Nanobody design against an (S)-ureidoglycine aminohydrolase cupin domain-containing protein from Actinomycetes

Target sequence: MTTPHPVPAQRDHIEGRNLPPMAMWPAEMMPRPIASNRNAVWYAGEELISCVYEADDGTVAFTDLPYDEHVHILNGRAVLTSSDGRVDTYGPGDWFVAPKGWSGTWEMTGGYRELIVFHAASLVKAAKEWGID

Starting nanobody, numbered sequentially along the chain: QVQLAETGGGLVQPGGARTLSCAASESIRSISAMGWYRQAPGKPRELVAEISKRGVTVYGDSLKGRFTISRDNAANTVNLQMNNLAPEDTALYYCNARKIIARLTAEYWGQGTQVTVSS

Structure prediction before any mutation:
């Protein structure tokens, strides 16, 4: 029964330093392959999970997102093309939500780095369905 | 922890064929992607073939249809059929498995199995 305290994100992660390597997306999900990527899970609580993610230039395709993804662009550029053809472009300081059910491509360029937040229960449910402990 | 065990390596004559098999310690239906990589001495490790849990396959650029990756859900293995083998295919072949959801990942490697193509 420990007293909870505020948990800060690490400055070096926010600035793109010391991010741990991340396993690459399945090749089928990358219309334009990303050479490497990195990710730090800086908070994982009962209500939310949050990461700092950084990727080399490339594109990832998503189908029917199982949860909302709240995204804050820290560096580089995101171009999201929804399955109906709508294109949305985001740069540093922009915030957006990729909502549950969204399908499309997510182009990442220019030293792409984001802060991303998930609803914890929804992410855990999806992880269990995909066999991640 | 997913444990991966490769079998099927060994010596083969040029033009020959060989099947590599990778057994996983848990159901392959729950693993986001499995595949084969190879590394020859003094060269970087390279993708040979990958199959997603939905059955979609991707192959390394240089393989030109000589290799086929498949899943055997009953045996819980991912298999690599290699045909028309040449000396340049000599390498240590590794099984790889990845679990990925959103930005949460885990990656697992087998110990590797040697394939040697000799004249």
């Amino acid at each position: 029964m420990t007293t909870p305290h505020p948990v800060p994100a690490q400055r070096d992660h926010i600035e793109g330093r010391n991010l741990p390597p991340m396993a690459m997306w399945p090749a089928e999900m990358m219309p334009r392959p990303i050479a490497s990527n990195r990710n730090a899970v800086w908070y994982a609580g009962e209500e939310l999970i949050s990461c700092v993610y950084e990727a080399d230039d490339g594109t990832v395709a998503f189908t029917d997102l199982p949860y909302d993804e709240h995204v804050h662009i820290l560096n580089g550029r995101a171009v999201l093309t929804s399955s109906d053809g709508r294109v949305d472009t985001y740069g540093p300081g922009d915030w957006f939500v990729a909502p549950k059910g969204w399908s499309g491509t997510w182009e990442m360029t220019g030293g792409y780095r984001e802060l991303i937040v998930f609803h914890a229960a929804s992410l855990v449910k999806a992880a269990k369905e995909w066999g991640i402990d | 922890q997913v444990q991966l065990a490769e079998t099927g390596g060994g010596l083969v004559q040029p033009g020959g064929a060989r099947t590599l098999s990778c057994a996983a310690s848990e159901s392959i239906r729950s693993i986001s992607a499995m595949g084969w990589y190879r590394q020859a001495p003094g060269k970087p490790r390279e993708l040979v073939a990958e199959i997603s849990k939905r059955g979609v396959t991707v192959y390394g650029d240089s393989l030109k249809g000589r290799f086929t990756i498949s899943r055997d859900n009953a045996a819980n293995t991912v298999n690599l059929q290699m045909n028309n083998l040449a000396p340049e295919d000599t390498a240590l072949y590794y099984c790889n498995a990845r679990k990925i959801i959103a930005r949460l990942t885990a990656e697992y490697w087998g110990q590797g199995t040697q394939v040697t193509v000799s004249s």

All structures and changes in binding described here are computed predictions, and none has been confirmed by measurement.

Mutant 1. E50Q and S52D alter the binder's CDR2, where Glu50 lies against target Pro26 and Ala27, hydrogen-bonding to the Ala27 backbone, and Ser52 hydrogen-bonds to target Glu28. Following these mutations, the binder is predicted to bind far less tightly, so the starting design remains the incumbent, our best so far. No reliable bound structure emerges. An aspartate beside Glu28 may be repelled, but the two mutations cannot be judged separately.

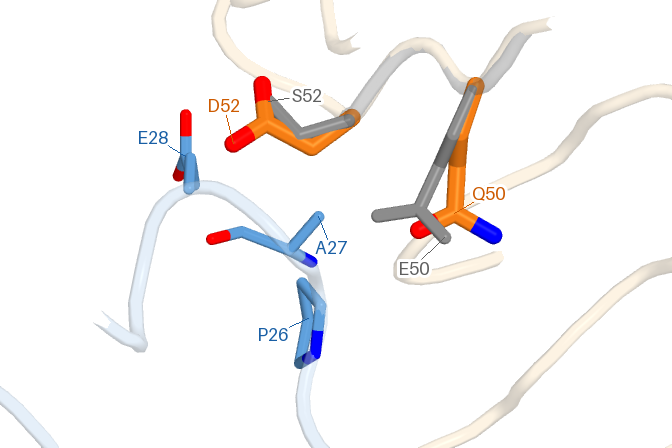
E50Q and S52D, overlaid on the starting pose near target Pro26, Ala27 and Glu28, with old side chains gray, new ones orange and target residues blue. Throughout, dashed lines are the polar contacts of just the one model drawn; the text follows the consensus of the predictions, so the two can differ.

Mutant 2. T105S removes a methyl group in CDR3, where Thr105 contacts target Met22 and Ala23 and hydrogen-bonds to the Ala23 backbone. The modelled interface is plausibly more stable, and this mutant becomes the incumbent. Ser105 keeps both interactions with Ala23 but leaves Met22. The hydroxyl is probably the useful part, and it may settle more easily without the methyl.

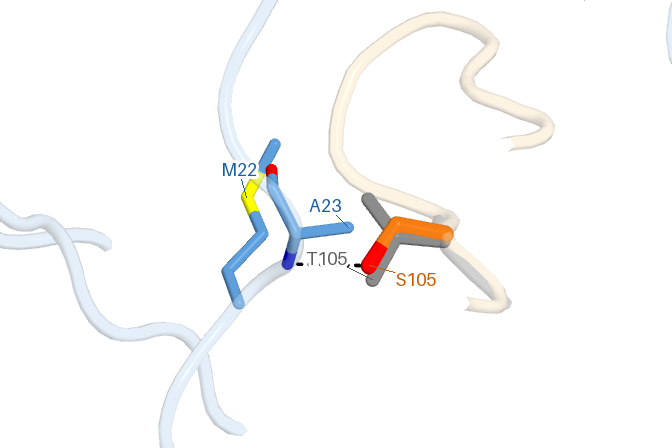
T105S beside target Met22 and Ala23.

Mutant 3. S30Y in CDR1 comes with K53Y and V58Y in CDR2. In the incumbent, Ser30 and Lys53 only graze target Trp130, while Val58 rests on target Ala27. Predicted affinity increases, and all three mutations are carried forward. The binder's Tyr30 and Tyr53 now lie against Trp130, and Tyr58 contacts Ala27. Covering the tryptophan with aromatic rings could explain the gain, though no single mutation can be credited.

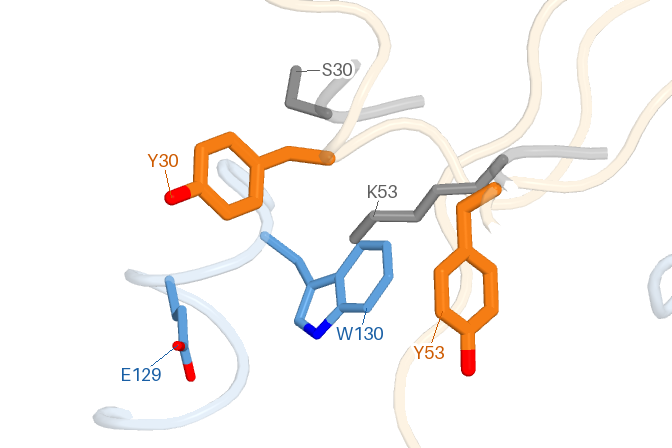
S30Y and K53Y near target Glu129 and Trp130.

Mutant 4. Y53K and Y58V undo the CDR2 tyrosines at target Trp130 and Ala27, and R103V changes CDR3. Binder Arg103 reaches among the target's Trp25, Tyr53, Ile116 and Phe118, forms salt bridges with Glu69 and Glu114, and hydrogen-bonds through its backbone to Asn39. This binder is expected to bind less tightly, and the incumbent stays. Lys53 and Val58 keep their predecessors' partners, and Ser105 picks up target Met22. Val103 retains the backbone bond and adds packing with target Asn39 and Cys51, but loses Trp25 and the salt bridges. That loss is the likeliest cause, although the reversions may contribute.

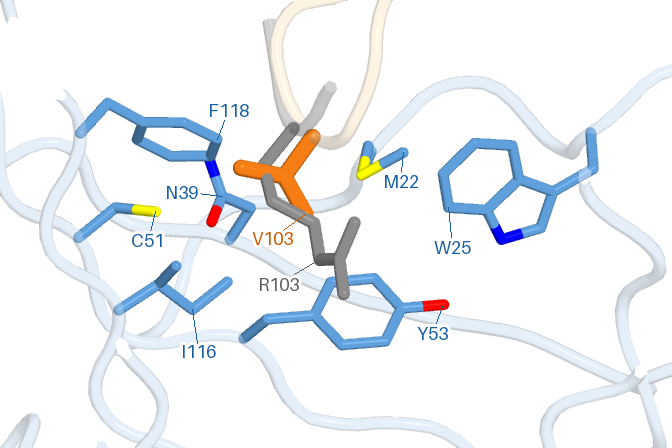
R103V among target Met22, Trp25, Asn39, Cys51, Tyr53, Ile116 and Phe118.

Mutant 5. R103M alone replaces the arginine that pairs with target Glu69 and Glu114 with a long, neutral side chain. The computed interface is plausibly less stable, so Arg103 is retained. Methionine preserves the hydrophobic contacts and the backbone bond, and even adds target Met22 and Cys51, but it cannot form salt bridges. We infer that filling this pocket is not enough, because its glutamates favor a positive partner.

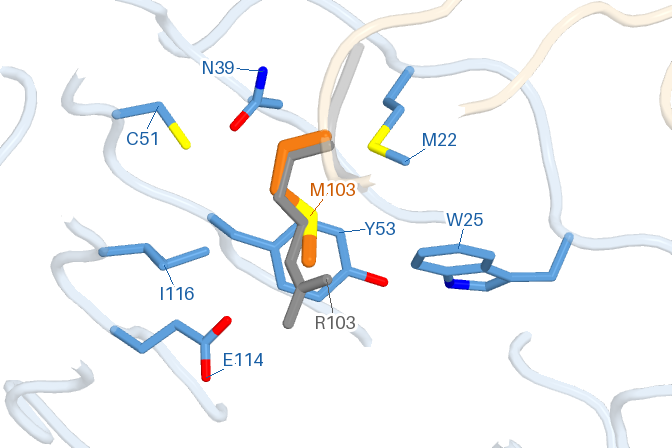
R103M among target Met22, Trp25, Asn39, Cys51, Tyr53, Glu114 and Ile116.

Mutant 6. Y30N exchanges the CDR1 ring lying on target Trp130 for a small amide. Predicted affinity is essentially maintained, and the incumbent keeps Tyr30. Asn30 also contacts Trp130. An aromatic ring therefore seems unnecessary here, at least while the binder's Tyr53 is present.

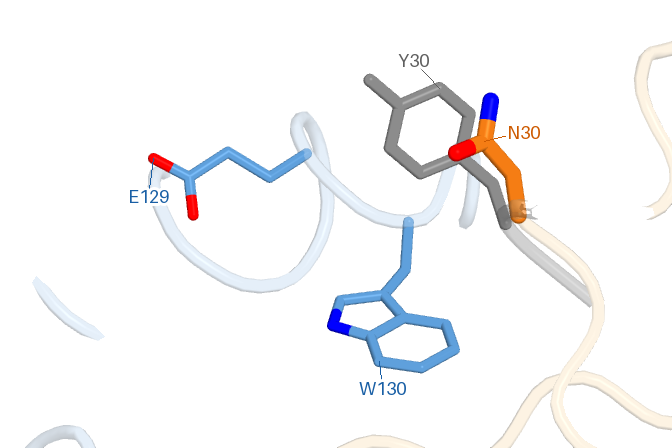
Y30N near target Glu129 and Trp130.

Mutant 7. I31M changes a CDR1 residue that only brushes target Trp130, and Y58V restores valine against target Ala27. With these mutations the binder is predicted to bind more tightly, and it becomes the incumbent. Met31 makes no lasting contact with the target, whereas Val58 touches both Ala27 and Glu28. The compact valine may fit this helix better, or Met31 may help shape its own loop; the pair does not tell us which.

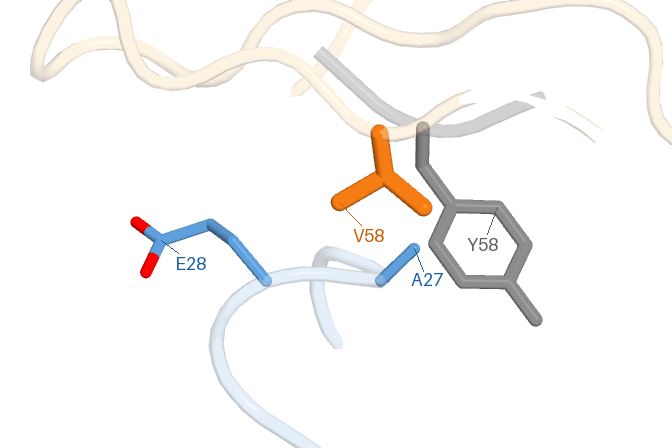
Y58V beside target Ala27 and Glu28.

Mutant 8. V58E puts an acid in place of the valine resting on target Ala27 and Glu28. The predicted interface is plausibly less stable, and Val58 stays. Glu58 still touches Ala27 but no longer Glu28. Like charges probably keep them apart, which would explain why uncharged valine and tyrosine both appear in successful mutants.

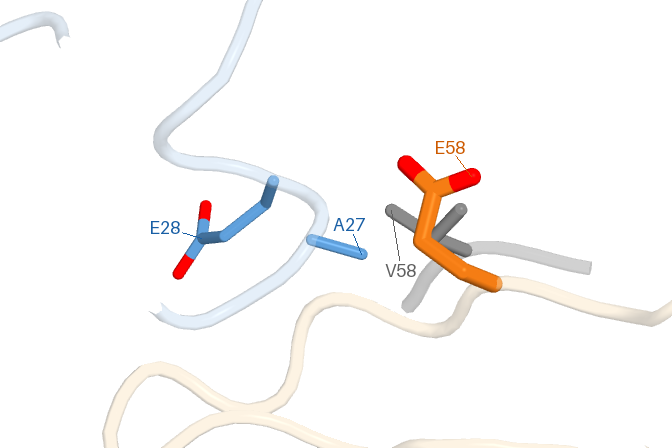
V58E beside target Ala27 and Glu28.

Mutant 9. S52P and S105D replace two hydrogen-bonding serines, the first partnered with target Glu28 and the second with the target's Ala23 backbone. Computed affinity decreases sharply, and neither mutation is kept. The complex cannot be modelled with confidence. Proline lacks a hydroxyl and restricts the backbone, while aspartate is a poor substitute for a hydrogen-bond donor, so either could be responsible.

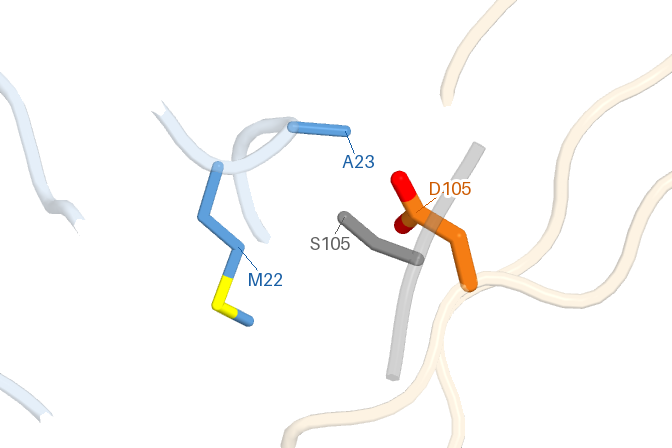
S105D near target Met22 and Ala23.

Mutant 10. R103I places a branched hydrocarbon where arginine bridges to target Glu69 and Glu114. This binder is expected to hold the target less tightly, leaving the incumbent unchanged. Ile103 keeps the backbone bond and contacts the target's Asn39, Cys51, Tyr53 and Phe118, but gives up Trp25, Ile116 and the salt bridges. Valine, methionine and isoleucine pack differently yet all lack charge, which points to the salt bridges as the common loss.

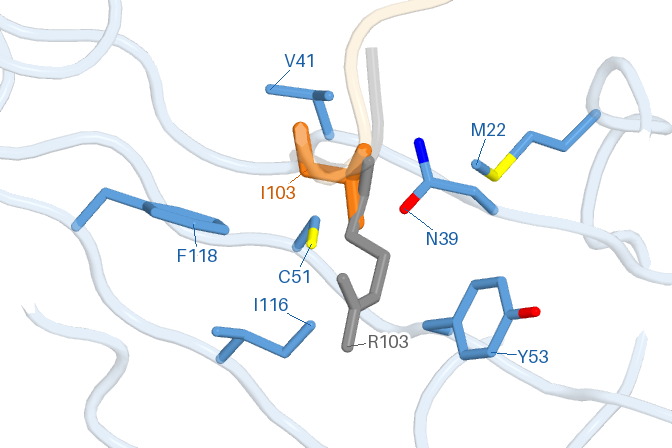
R103I among target Met22, Asn39, Val41, Cys51, Tyr53, Ile116 and Phe118.

Mutant 11. S52N enlarges the CDR2 residue that touches and hydrogen-bonds to target Glu28. The modelled interface is plausibly much less stable, so Ser52 remains. Asn52 preserves both local interactions. Elsewhere, binder Glu107 gains contact with target Ala23, and Arg103 loses its salt bridge to target Glu69. The larger side chain may shift the whole binder slightly, since the local contacts do not explain the drop.

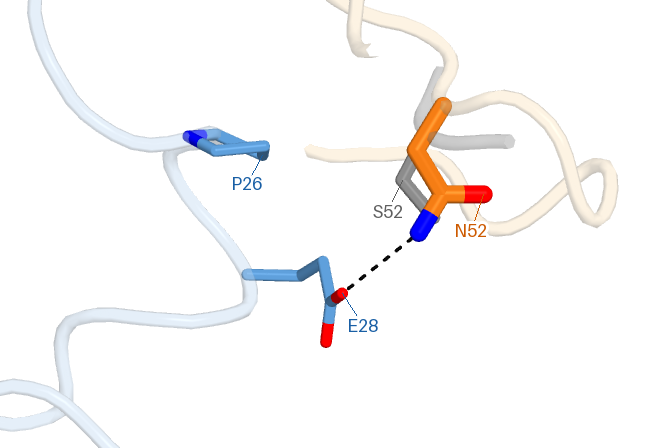
S52N beside target Pro26 and Glu28.

Mutant 12. I100L and A106L both lie in CDR3, where Ile100 sits along target Ala23, Met24 and Trp25, and Ala106 scarcely reaches Ala23. Predicted affinity decreases, and both mutations are dropped. Leu100 keeps Trp25 but trades Ala23 and Met24 for Met22, while Leu106 remains marginal. Isoleucine's shape may follow this target loop better, although an effect of Leu106 cannot be excluded.

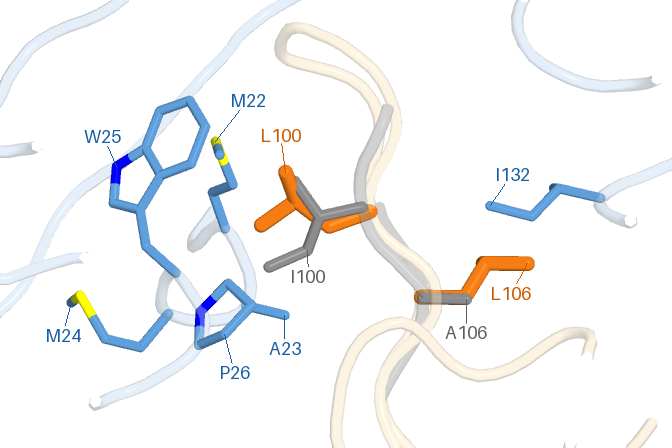
I100L and A106L near target Met22, Ala23, Met24, Trp25, Pro26 and Ile132.

Mutant 13. E50M removes the CDR2 carboxylate that hydrogen-bonds to the backbone of target Ala27. After this mutation the binder is predicted to bind far less tightly, and Glu50 stays. No dependable pose is found. Ala27 lies at the start of a helix, where exposed backbone NH groups favor a negative acceptor. Methionine cannot play that role, and the neutral glutamine of mutant 1 may also have played it poorly.

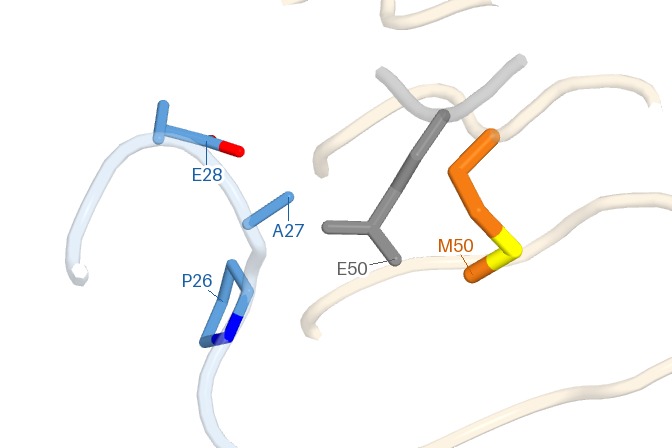
E50M near target Pro26, Ala27 and Glu28.

Mutant 14. A33Y introduces a large ring in CDR1, where alanine's methyl group meets target Pro26. The computed interface is plausibly far less stable, and the incumbent stands. The model gives no convincing placement for this binder. Most likely the two proteins approach too closely here to leave room for tyrosine.

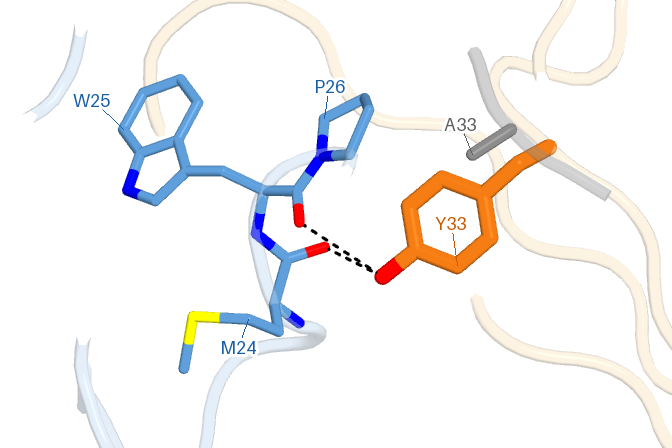
A33Y near target Met24, Trp25 and Pro26.

Mutant 15. Y53D replaces the binder's CDR2 tyrosine on target Trp130 with a short acid. Predicted affinity is about maintained, and the incumbent keeps its tyrosine. Asp53 hardly reaches Trp130. As with position 30, this ring seems individually dispensable, perhaps because the other tyrosine still covers the tryptophan.

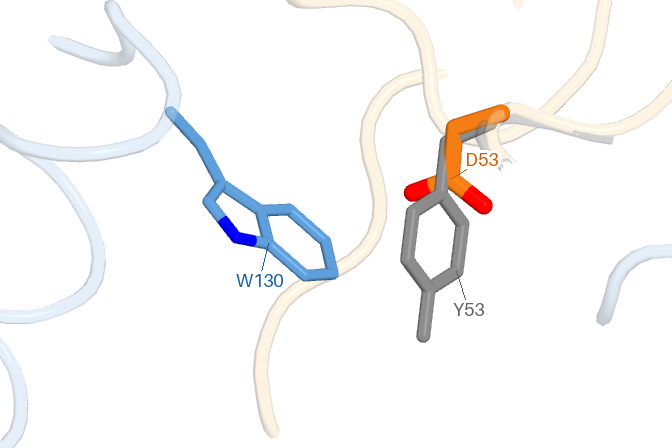
Y53D beside target Trp130.

Mutant 16. Y30S and Y53K remove both binder tyrosines from target Trp130, while R103V removes the arginine paired with target Glu69 and Glu114. The binder is expected to bind less tightly, and none of these is adopted. Ser30 only skims target Trp130 and Gly131, and Lys53 hydrogen-bonds to the Trp130 backbone. Val103 keeps the backbone bond but loses the salt bridges, along with target Trp25 and Ile116. Losing arginine could account for the result, so the joint value of the tyrosines stays unresolved.

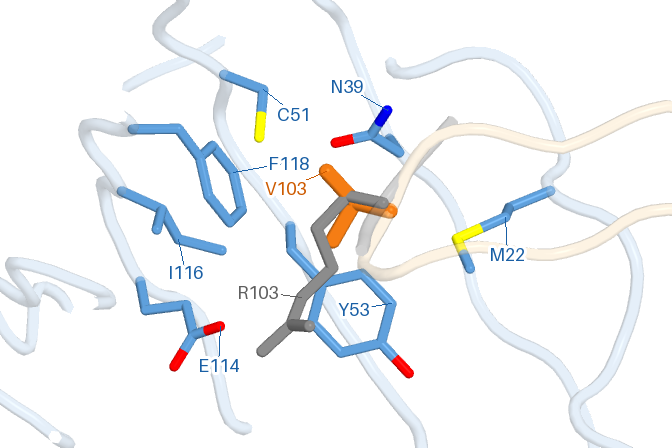
R103V among target Met22, Asn39, Cys51, Tyr53, Glu114, Ile116 and Phe118.

Mutant 17. E107Y changes a CDR3 glutamate that makes only glancing contact with target Ala23. The predicted interface is plausibly much less stable, and Glu107 is retained. Tyr107 does settle against Ala23, while binder Val58 loses contact with target Glu28. These small changes do not explain so large an effect; Glu107 may help support the conformation of CDR3.

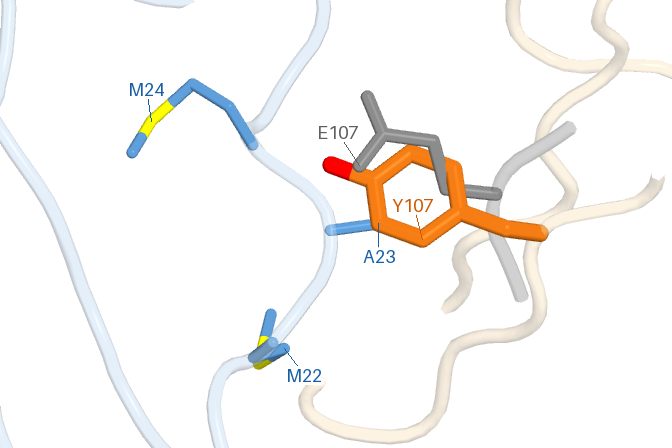
E107Y near target Met22, Ala23 and Met24.

The best design overall is mutant 7, which carries S30Y, I31M, K53Y and T105S, with position 58 back at valine. Its interface is modelled confidently, and it is predicted to bind far better than the starting nanobody.

Final sequence: QVQLAETGGGLVQPGGARTLSCAASESIRYMSAMGWYRQAPGKPRELVAEISYRGVTVYGDSLKGRFTISRDNAANTVNLQMNNLAPEDTALYYCNARKIIARLSAEYWGQGTQVTVSS

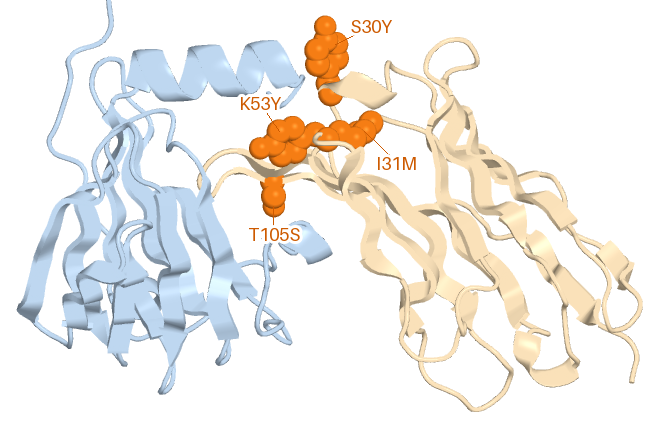
The final complex, with the target pale blue, the binder pale orange and the side chains that differ from the start shown as orange spheres.

For this target, the predictions favor a long, positive side chain at binder position 103, where arginine passes hydrophobic walls to reach target Glu69 and Glu114. Around it, CDR3 appears best served by isoleucine at 100 and a small hydroxyl at 105, both against the target's Met22 to Trp25 loop. Binder Arg98, Lys99, Ile101, Ala102 and Leu104 also form much of the modelled interface, but are never varied.

At target Pro26 to Glu28, the predictions favor a close fit: alanine at binder position 33, glutamate at 50 for the backbone hydrogen bond, serine at 52 and an uncharged residue such as valine at 58. Binder Arg54, also untested, supplies a salt bridge to Glu28. The area around target Trp130 is more forgiving, with tyrosines at 30 and 53 suitable but neither required alone.

The predictions argue against hydrophobic replacements for Arg103 or Glu50, extra bulk at 33 or 52, new acids near target Glu28, and tyrosine at 107. Extra contacts alone do not ensure a gain, and a residue that hardly touches the target is not always free to change.